User: A serine flanked by an aspartate and a leucine stands out on my target, a bacterial acyl carrier protein. The binder is an antibody Fv.

Target: MNREEIFAKLKDLMVDKLGVDESEIKEDSNIIDDLGADSLDIVEFAMGIEDEFEIPKIPQEDIDKLTTVNAIIDYIQEKTK

Starting binder: VH: DVQLVESGGGLVQPGGSRKLSCSASGFTYTFYEMHWVRQAPEKGLEWVAYIIDPGGSPYYADTVKGRFTISRDDPKNTLFLQMTSLRSEDTAMYYCVREEVTESQGLSMFWGQGTTLTVSS VL: DIVMTQATSSVPVTPGESVSISCRSSKSVVSGKGKSHIYWFLQRPGQSPQLLIYRNFRRASGVPDRFSGSGSGTAFTLTISRLEAEDVGVYYCMQKHRQTRTFGAGTKLELK

The two are predicted to dock like this:
């Protein structure tokens, strides 16, 4: 799956799980600072990513690194090869 | 098993400074929020500040912005509230609050007993 | 700025009855497709607050099922069915919207 396809699916998931407008979402957006996610949002969003992209449970140590949309796209691309 | 213990309160003059500490023990999760919540004598609760680990910036209520700084020392499991330019309206019990989230249990919230700050001439 | 109003400051209660506590937000927190995130807390006399309800309807772990949250938009209710004597104390609602957390002034339940 290429980055454009990942970003399009990820954007829909962020609207659903984080309750943000699609127009707020940029590739360099910080999930917490720019999009207002709290800890419950982050856990539920991570579960949504696992389901949508059919990837294994994301270890807590990896969640720490997934702070921007770009970092999340990179992670999904790596795990879906 | 789990405990939050606040310290560093006491009597301070207006315009003074004070640093509150919160010691956490018995916690095993590494992904959590930390908050300071205060309660003036015979008043309601007021959220003061929070920080989300990881990747988040600290956030403050407008009433304390620019005067208070929340920080944490994760190796020591310690949360801080550095307060400056203190005013009489900052007189309150200050609670340390920890919020954890897991897929299996949802949200868990833990409160300390509080530490009292009195700002008075 | 959001203001959370708990219009009733004190309610005399009797064990066994059902009680509802109201909370109203000055602003609906439907931002884009977001929803209001209301939390309910109980502070018993001489104790720290404890979480009862998060995300409008979800009971925190260990909270009895006689506590339930309801409402939407700007109006929210905590309902206690079959009230017990240990349920007395001050009940606070809190609205969470992005980085902002705003408490109501509290509603005290006290034995009649």
């Amino acid at each position: 799956m290429n980055r454009e396809e990942i970003f399009a699916k990820l954007k829909d998931l962020m609207v659903d799980k984080l309750g943000v407008d699609e127009s707020e979402i940029k590739e360099d957006s910080n999930i917490i600072d720019d999009l207002g996610a709290d800890s419950l949002d982050i856990v539920e969003f991570a579960m949504g990513i696992e389901d949508e992209f059919e990837i294994p449970k994301i270890p807590q140590e990896d969640i720490d690194k997934l702070t921007t949309v770009n970092a999340i796209i990179d992670y999904i691309q790596e795990k879906t090869k | 098993d789990v405990q939050l213990v606040e310290s560093g309160g006491g009597l301070v003059q207006p315009g003074g400074s004070r640093k509150l500490s919160c010691s956490a023990s018995g916690f095993t999760y590494t992904f959590y929020e930390m908050h300071w919540v205060r309660q003036a004598p015979e008043k309601g609760l007021e959220w003061v500040a929070y920080i989300i680990d990881p990747g988040g910036s600290p956030y403050y209520a407008d009433t304390v912005k620019g005067r208070f700084t929340i920080s944490r020392d994760d190796p020591k499991n310690t949360l801080f509230l550095q307060m400056t330019s203190l005013r009489s309206e900052d007189t309150a019990m200050y609670y340390c609050v920890r919020e954890e989230v897991t897929e299996s249990q949802g949200l868990s919230m833990f409160w300390g007993q509080g530490t009292t700050l009195t700002v008075s001439s | 700025d959001i203001v959370m109003t708990q219009a009733t400051s004190s309610v005399p209660v009797t064990p066994g009855e059902s009680v509802s506590i109201s909370c109203r937000s000055s602003k609906s927190v439907v931002s884009g497709k977001g929803k209001s995130h209301i939390y309910w807390f109980l502070q018993r006399p001489g104790q720290s607050p404890q979480l009862l309800i998060y995300r409008n309807f979800r009971r925190a772990s260990g909270v009895p099922d006689r506590f339930s949250g309801s409402g939407s938009g700007t109006a929210f209710t905590l309902t206690i069915s079959r009230l017990e004597a240990e349920d007395v104390g001050v009940y606070y609602c809190m609205q969470k919207h992005r980085q902002t957390r705003t408490f109501g002034a509290g509603t005290k339940l006290e034995l009649k």

Advisor: That serine, S39, normally carries the phosphopantetheine arm, and it sits among acidic residues and exposed hydrophobic ones such as L40 and V43. The structures and binding outcomes here are all computer predictions, not measurements. H: and L: mark the binder's heavy and light chains, target residues have no prefix, and numbering is sequential along each chain.

User: Tell me what H:S57F/H:E103F does to affinity for the target.

Advisor: It lowers predicted affinity. In CDR-H2, phenylalanine rests against D33 but loses the serine's hydrogen bonds to it. In CDR-H3, H:F103 escapes the glutamate's like-charge pairing with E50, yet gives up M47 and finds no steady partner. The starting design remains the running best.

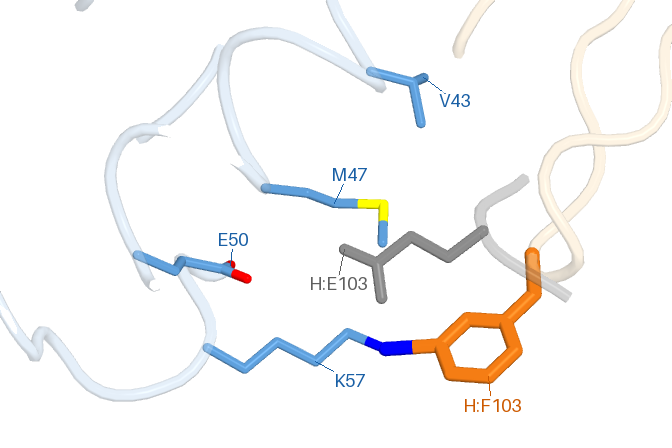
H:E103F near V43, M47, E50 and K57, with the old side chain gray, the new one orange and target residues blue. Each close-up shows one of several predicted models, with close polar atoms joined by dashes; the text goes by what most predictions agree on, which may be fewer bonds.

User: Suppose someone swapped in H:E33D/L:Q99H. Would that be an upgrade for binding?

Advisor: Yes, a predicted upgrade. The shorter acid in CDR-H1 keeps its hydrogen bonds to S39 and stays near D38. In CDR-L3, histidine retains the bond to the I32 backbone, drops the one to D33 and leans on G36. The binder resettles, bringing L:H37 against D16 and L18. Neither edit can be credited alone, and both enter the running best.

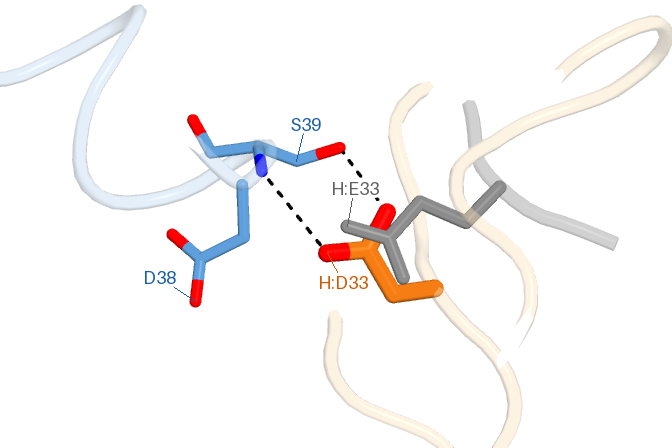
H:E33D beside D38 and S39.

User: Evaluate the effect of H:P54I/L:S31I on affinity.

Advisor: Predicted affinity decreases. Both isoleucines gain contact, H:I54 with I32 and I42, and L:I31 in CDR-L1 with G19. However, L:H37 loses D16 and L18, and L:R55 loses its bond to the K17 backbone, which may outweigh the new packing.

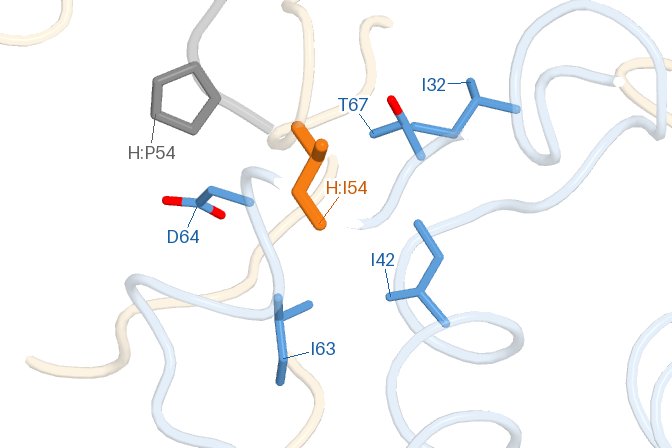
H:P54I near I32, I42, I63 and D64, with the old binder overlaid on the new pose.

User: What does H:D33G/L:G34M do to affinity?

Advisor: It leaves predicted affinity about unchanged. Glycine gives up the hydrogen bonds to S39, but H:Y50 and H:E99 form their own, perhaps compensating. The CDR-L1 methionine reaches V20 and D21. Neither edit is kept.

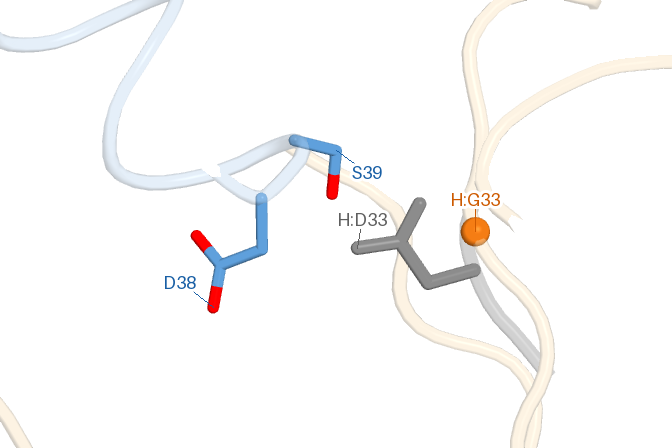
H:D33G beside D38 and S39.

User: Would H:Q105A/L:G34P be an upgrade?

Advisor: Yes, according to the prediction. H:Q105 in CDR-H3 has no steady partner, whereas alanine nestles against E44, and H:E103 leaves M47 and the like-charged E50. L:P34 makes no lasting contact, though proline might stiffen its loop. Both edits join the running best, which subsequent candidates build on.

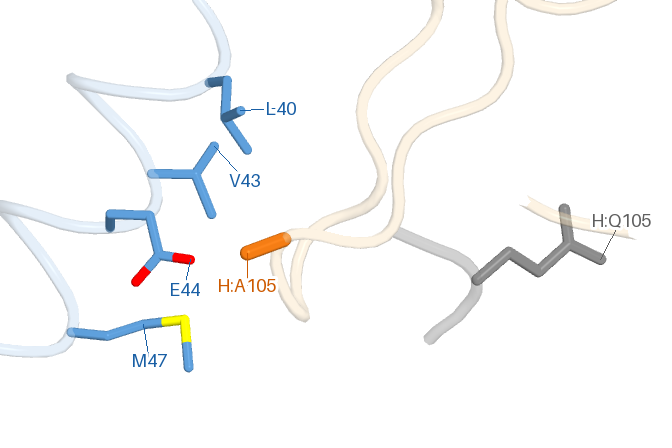
H:Q105A near L40, V43, E44 and M47, with the old binder overlaid on the new pose.

User: Evaluate H:D53S/H:P54I.

Advisor: There is no discernible effect on predicted affinity. The backbone hydrogen bond from H:D53 to S39 fades to a graze, and H:F31 also leaves S39. Isoleucine merely brushes Q60 and D64, adding little over proline. The running best stands.

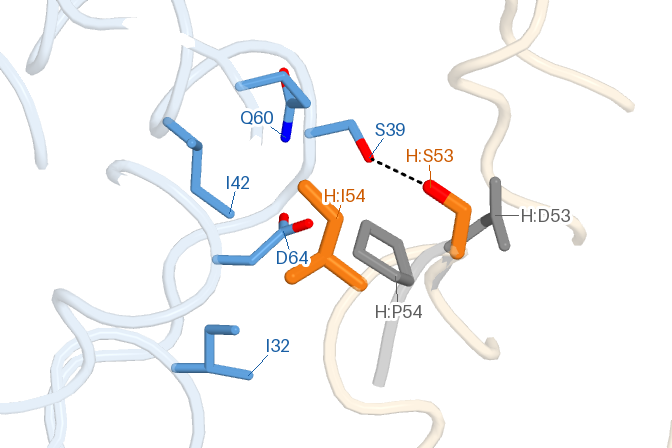
H:D53S/H:P54I near I32, S39, I42, Q60 and D64.

User: Tell me what L:S31I/L:K33S does to affinity.

Advisor: It lowers predicted affinity sharply. L:I31 finds no partner, and L:S33 cannot reproduce the lysine's salt bridge to D12. L:K35 and L:H37 also lose their bonds to D16, suggesting that CDR-L1 loosens its hold on this acidic helix.

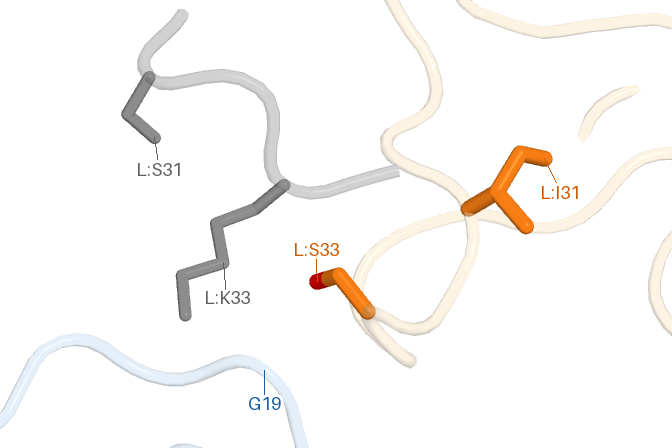
L:S31I/L:K33S near G19, with the old binder overlaid on the new pose.

User: Suppose someone swapped in H:D33N/H:E103D. An upgrade?

Advisor: No, a predicted downgrade. Asparagine removes the like charge beside D38 and still hydrogen-bonds to S39, but loses the backbone bond and close fit there. H:D103 preserves the glutamate's salt bridge to K57. Elsewhere, H:I52 leaves I32 and L:K33 leaves D12. Removing an apparent repulsion is no guarantee of a gain.

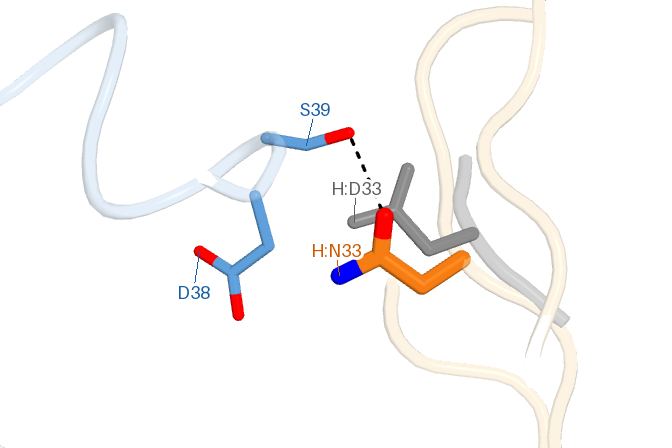
H:D33N beside D38 and S39.

User: Evaluate the effect of H:D33E/H:S104R.

Advisor: Affinity is predicted to decrease. Glutamate makes the same contacts as aspartate, while arginine loses the serine's faint touch on V43 and M47 and finds no acid. The CDR-L1 salt bridges to D12 and D16 disappear, which the local contacts do not explain.

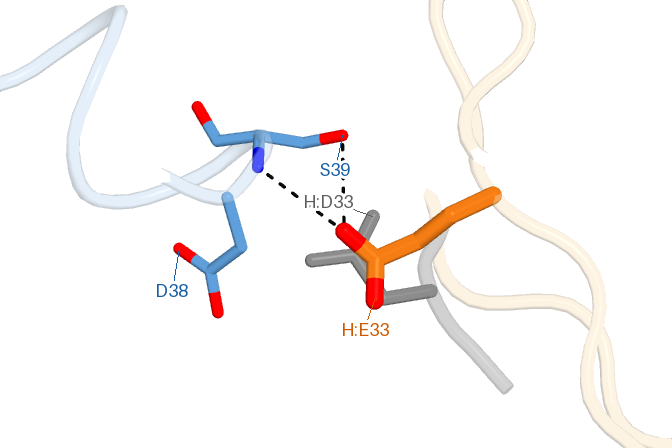
H:D33E beside D38 and S39.

User: What does H:A105G/L:V30D do to affinity?

Advisor: Predicted affinity stays about level. Glycine trades the alanine's fit against E44 for glancing contacts along that helix. Neither valine nor aspartate engages the target from this CDR-L1 position, although L:H97 gains a hydrogen bond to E24. Neither edit carries forward.

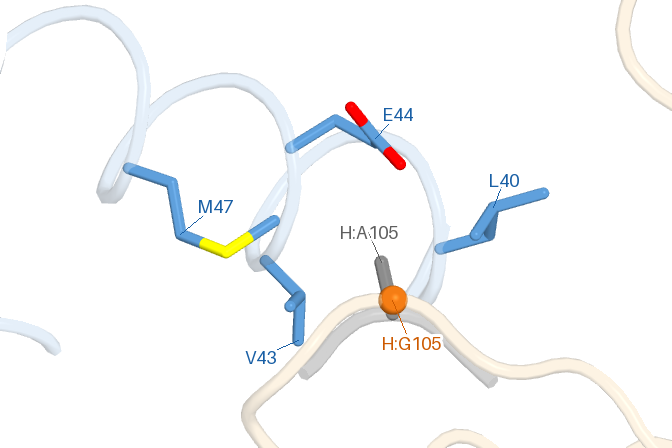
H:A105G near L40, V43, E44 and M47.

User: Would swapping in L:H37S/L:K96G be an upgrade?

Advisor: No, the prediction is a downgrade. L:H37 bonds to the D16 backbone and lies along K17, L18 and G19. L:K96, in CDR-L3, bonds to the G36 backbone and pairs with D41. The small replacements do none of this, and the binder moves, weakening the hold of H:D33 on S39.

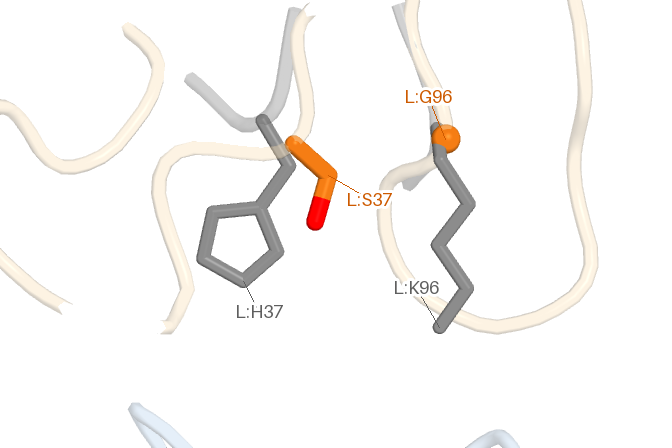
L:H37S/L:K96G, with the old binder overlaid on the new pose and no target residue near enough to draw.

User: Evaluate H:D33G/L:R98D.

Advisor: Predicted affinity decreases steeply. Glycine loses S39, while the CDR-L3 charge reversal removes a salt bridge to E24, a bond to the D34 backbone and contact with L35. The binder repositions. H:D33G is tolerated in an earlier candidate, so L:R98D is the likelier cause, though the partner edit and background differ.

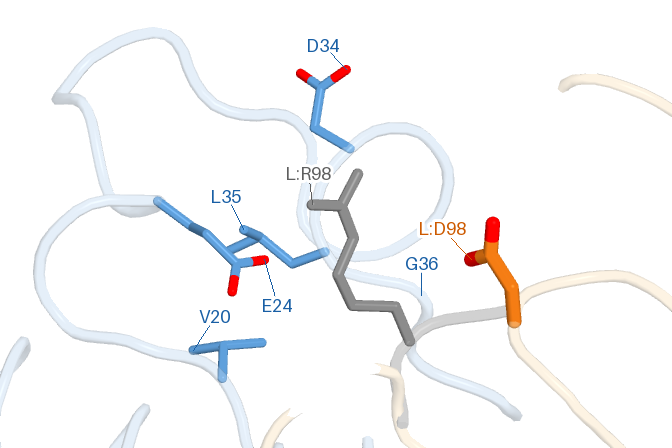
L:R98D near V20, E24, D34, L35 and G36.

User: Tell me what H:Y59H/L:Y39D does to affinity.

Advisor: It lowers it in the prediction. The shorter histidine in CDR-H2 loses the tyrosine's hydrogen bond to D33. L:Y39, in CDR-L1, only skims D38 and L40, but aspartate removes its bulk and adds negative charge facing an acidic surface. The binder sits differently and loses its bridges to D12 and D16.

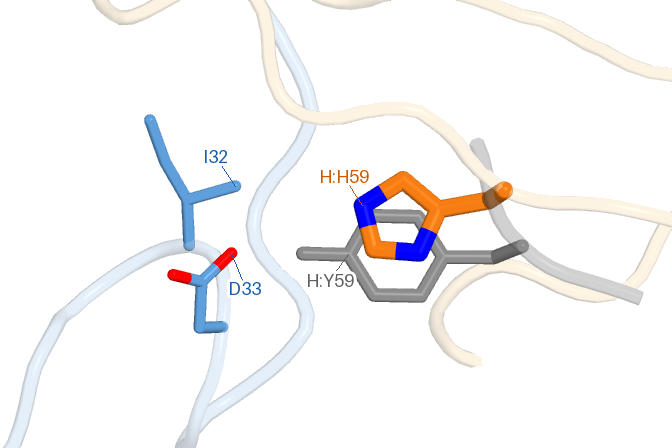
H:Y59H beside I32 and D33.

User: Suppose someone swapped in H:F31R/H:A105G. Is that an upgrade?

Advisor: No, more of a wash in predicted binding. In CDR-H1, arginine exchanges the phenylalanine's contact with S39 for Q60 and a salt bridge to D64. Glycine again only grazes the E44 helix. The bridges to D12 and D16 vanish, possibly offsetting the new one. The running best is unchanged.

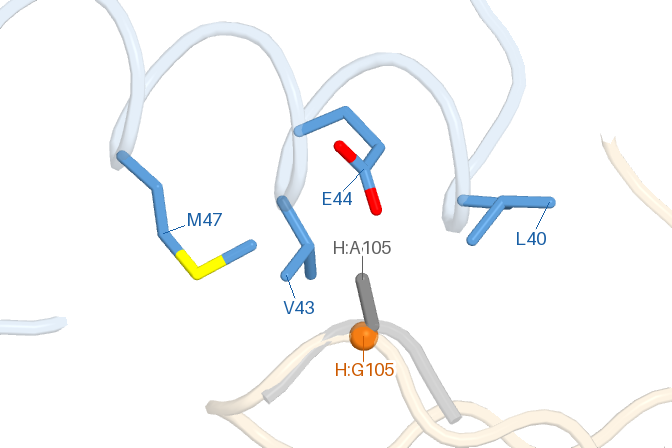
H:A105G near L40, V43, E44 and M47.

User: Evaluate the effect of H:P54R/L:R101F.

Advisor: Modelled affinity decreases. H:R54 turns a faint contact with D64 into a salt bridge, but phenylalanine in CDR-L3 abandons the bridge to D38. The binder shifts and loses the D12 and D16 bridges too. A charge pair at the rim may be poor payment for one beside S39.

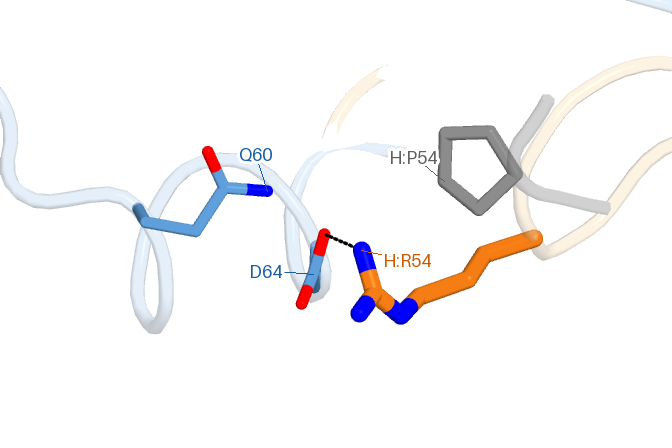
H:P54R near Q60 and D64.

User: What does H:A105Y/L:Y39S do to affinity?

Advisor: It lowers predicted affinity by a wide margin. H:Y105 reaches V43 and M47 in place of E44, while L:S39 loses the tyrosine's light contact with D38 and L40. L:K33 lets go of D12, and L:H37 of D16 and K17. Added bulk in CDR-H3, lost support in CDR-L1, or both could be responsible.

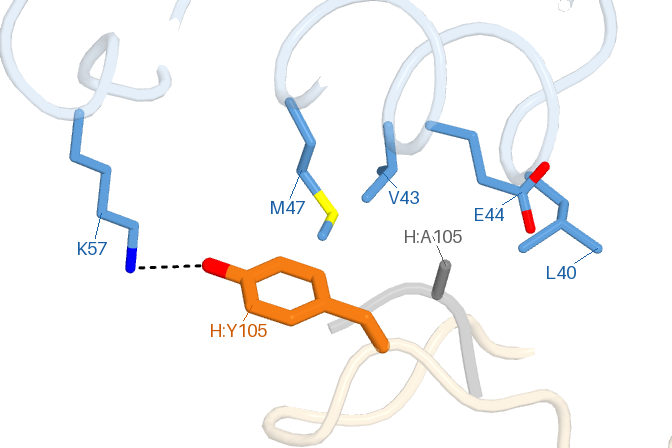
H:A105Y near L40, V43, E44, M47 and K57.

User: Which design comes out best overall?

Advisor: The one carrying H:E33D/H:Q105A/L:G34P/L:Q99H. It is predicted to bind better than the start, with a confidently modelled interface.

Final binder: VH: DVQLVESGGGLVQPGGSRKLSCSASGFTYTFYDMHWVRQAPEKGLEWVAYIIDPGGSPYYADTVKGRFTISRDDPKNTLFLQMTSLRSEDTAMYYCVREEVTESAGLSMFWGQGTTLTVSS VL: DIVMTQATSSVPVTPGESVSISCRSSKSVVSGKPKSHIYWFLQRPGQSPQLLIYRNFRRASGVPDRFSGSGSGTAFTLTISRLEAEDVGVYYCMQKHRHTRTFGAGTKLELK

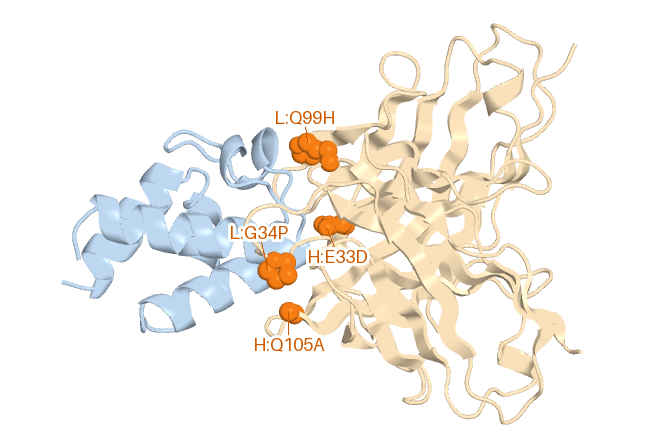
The whole final complex, with the target pale blue, the binder pale orange and side chains that differ from the start as orange spheres.

User: What does this target want from a binder?

Advisor: The predictions favor a positively charged light chain spread across the target's acids: L:K33 at D12, L:K35 at D16, L:K27 at D21, L:R98 at E24, L:R101 at D38, L:K96 and L:R55 at D41, and L:R58 at E44. Histidines at L:37 and L:99 add close packing and hydrogen bonds to the target's backbone.

On the heavy chain, they favor hydrogen bonding from H:D33 to S39 and from H:Y59 to the target's D33, with H:E103 pairing with K57. Hydrophobic H:I52 covers I32, and H:V101 covers L40 and V43. Small residues appear to suit H:105.

Since every candidate pairs edits, individual roles remain inferences. Still, the predictions argue against removing or reversing the light chain's positive charges, shrinking L:H37 or L:Y39, and adding hydrophobic bulk at the expense of existing polar contacts.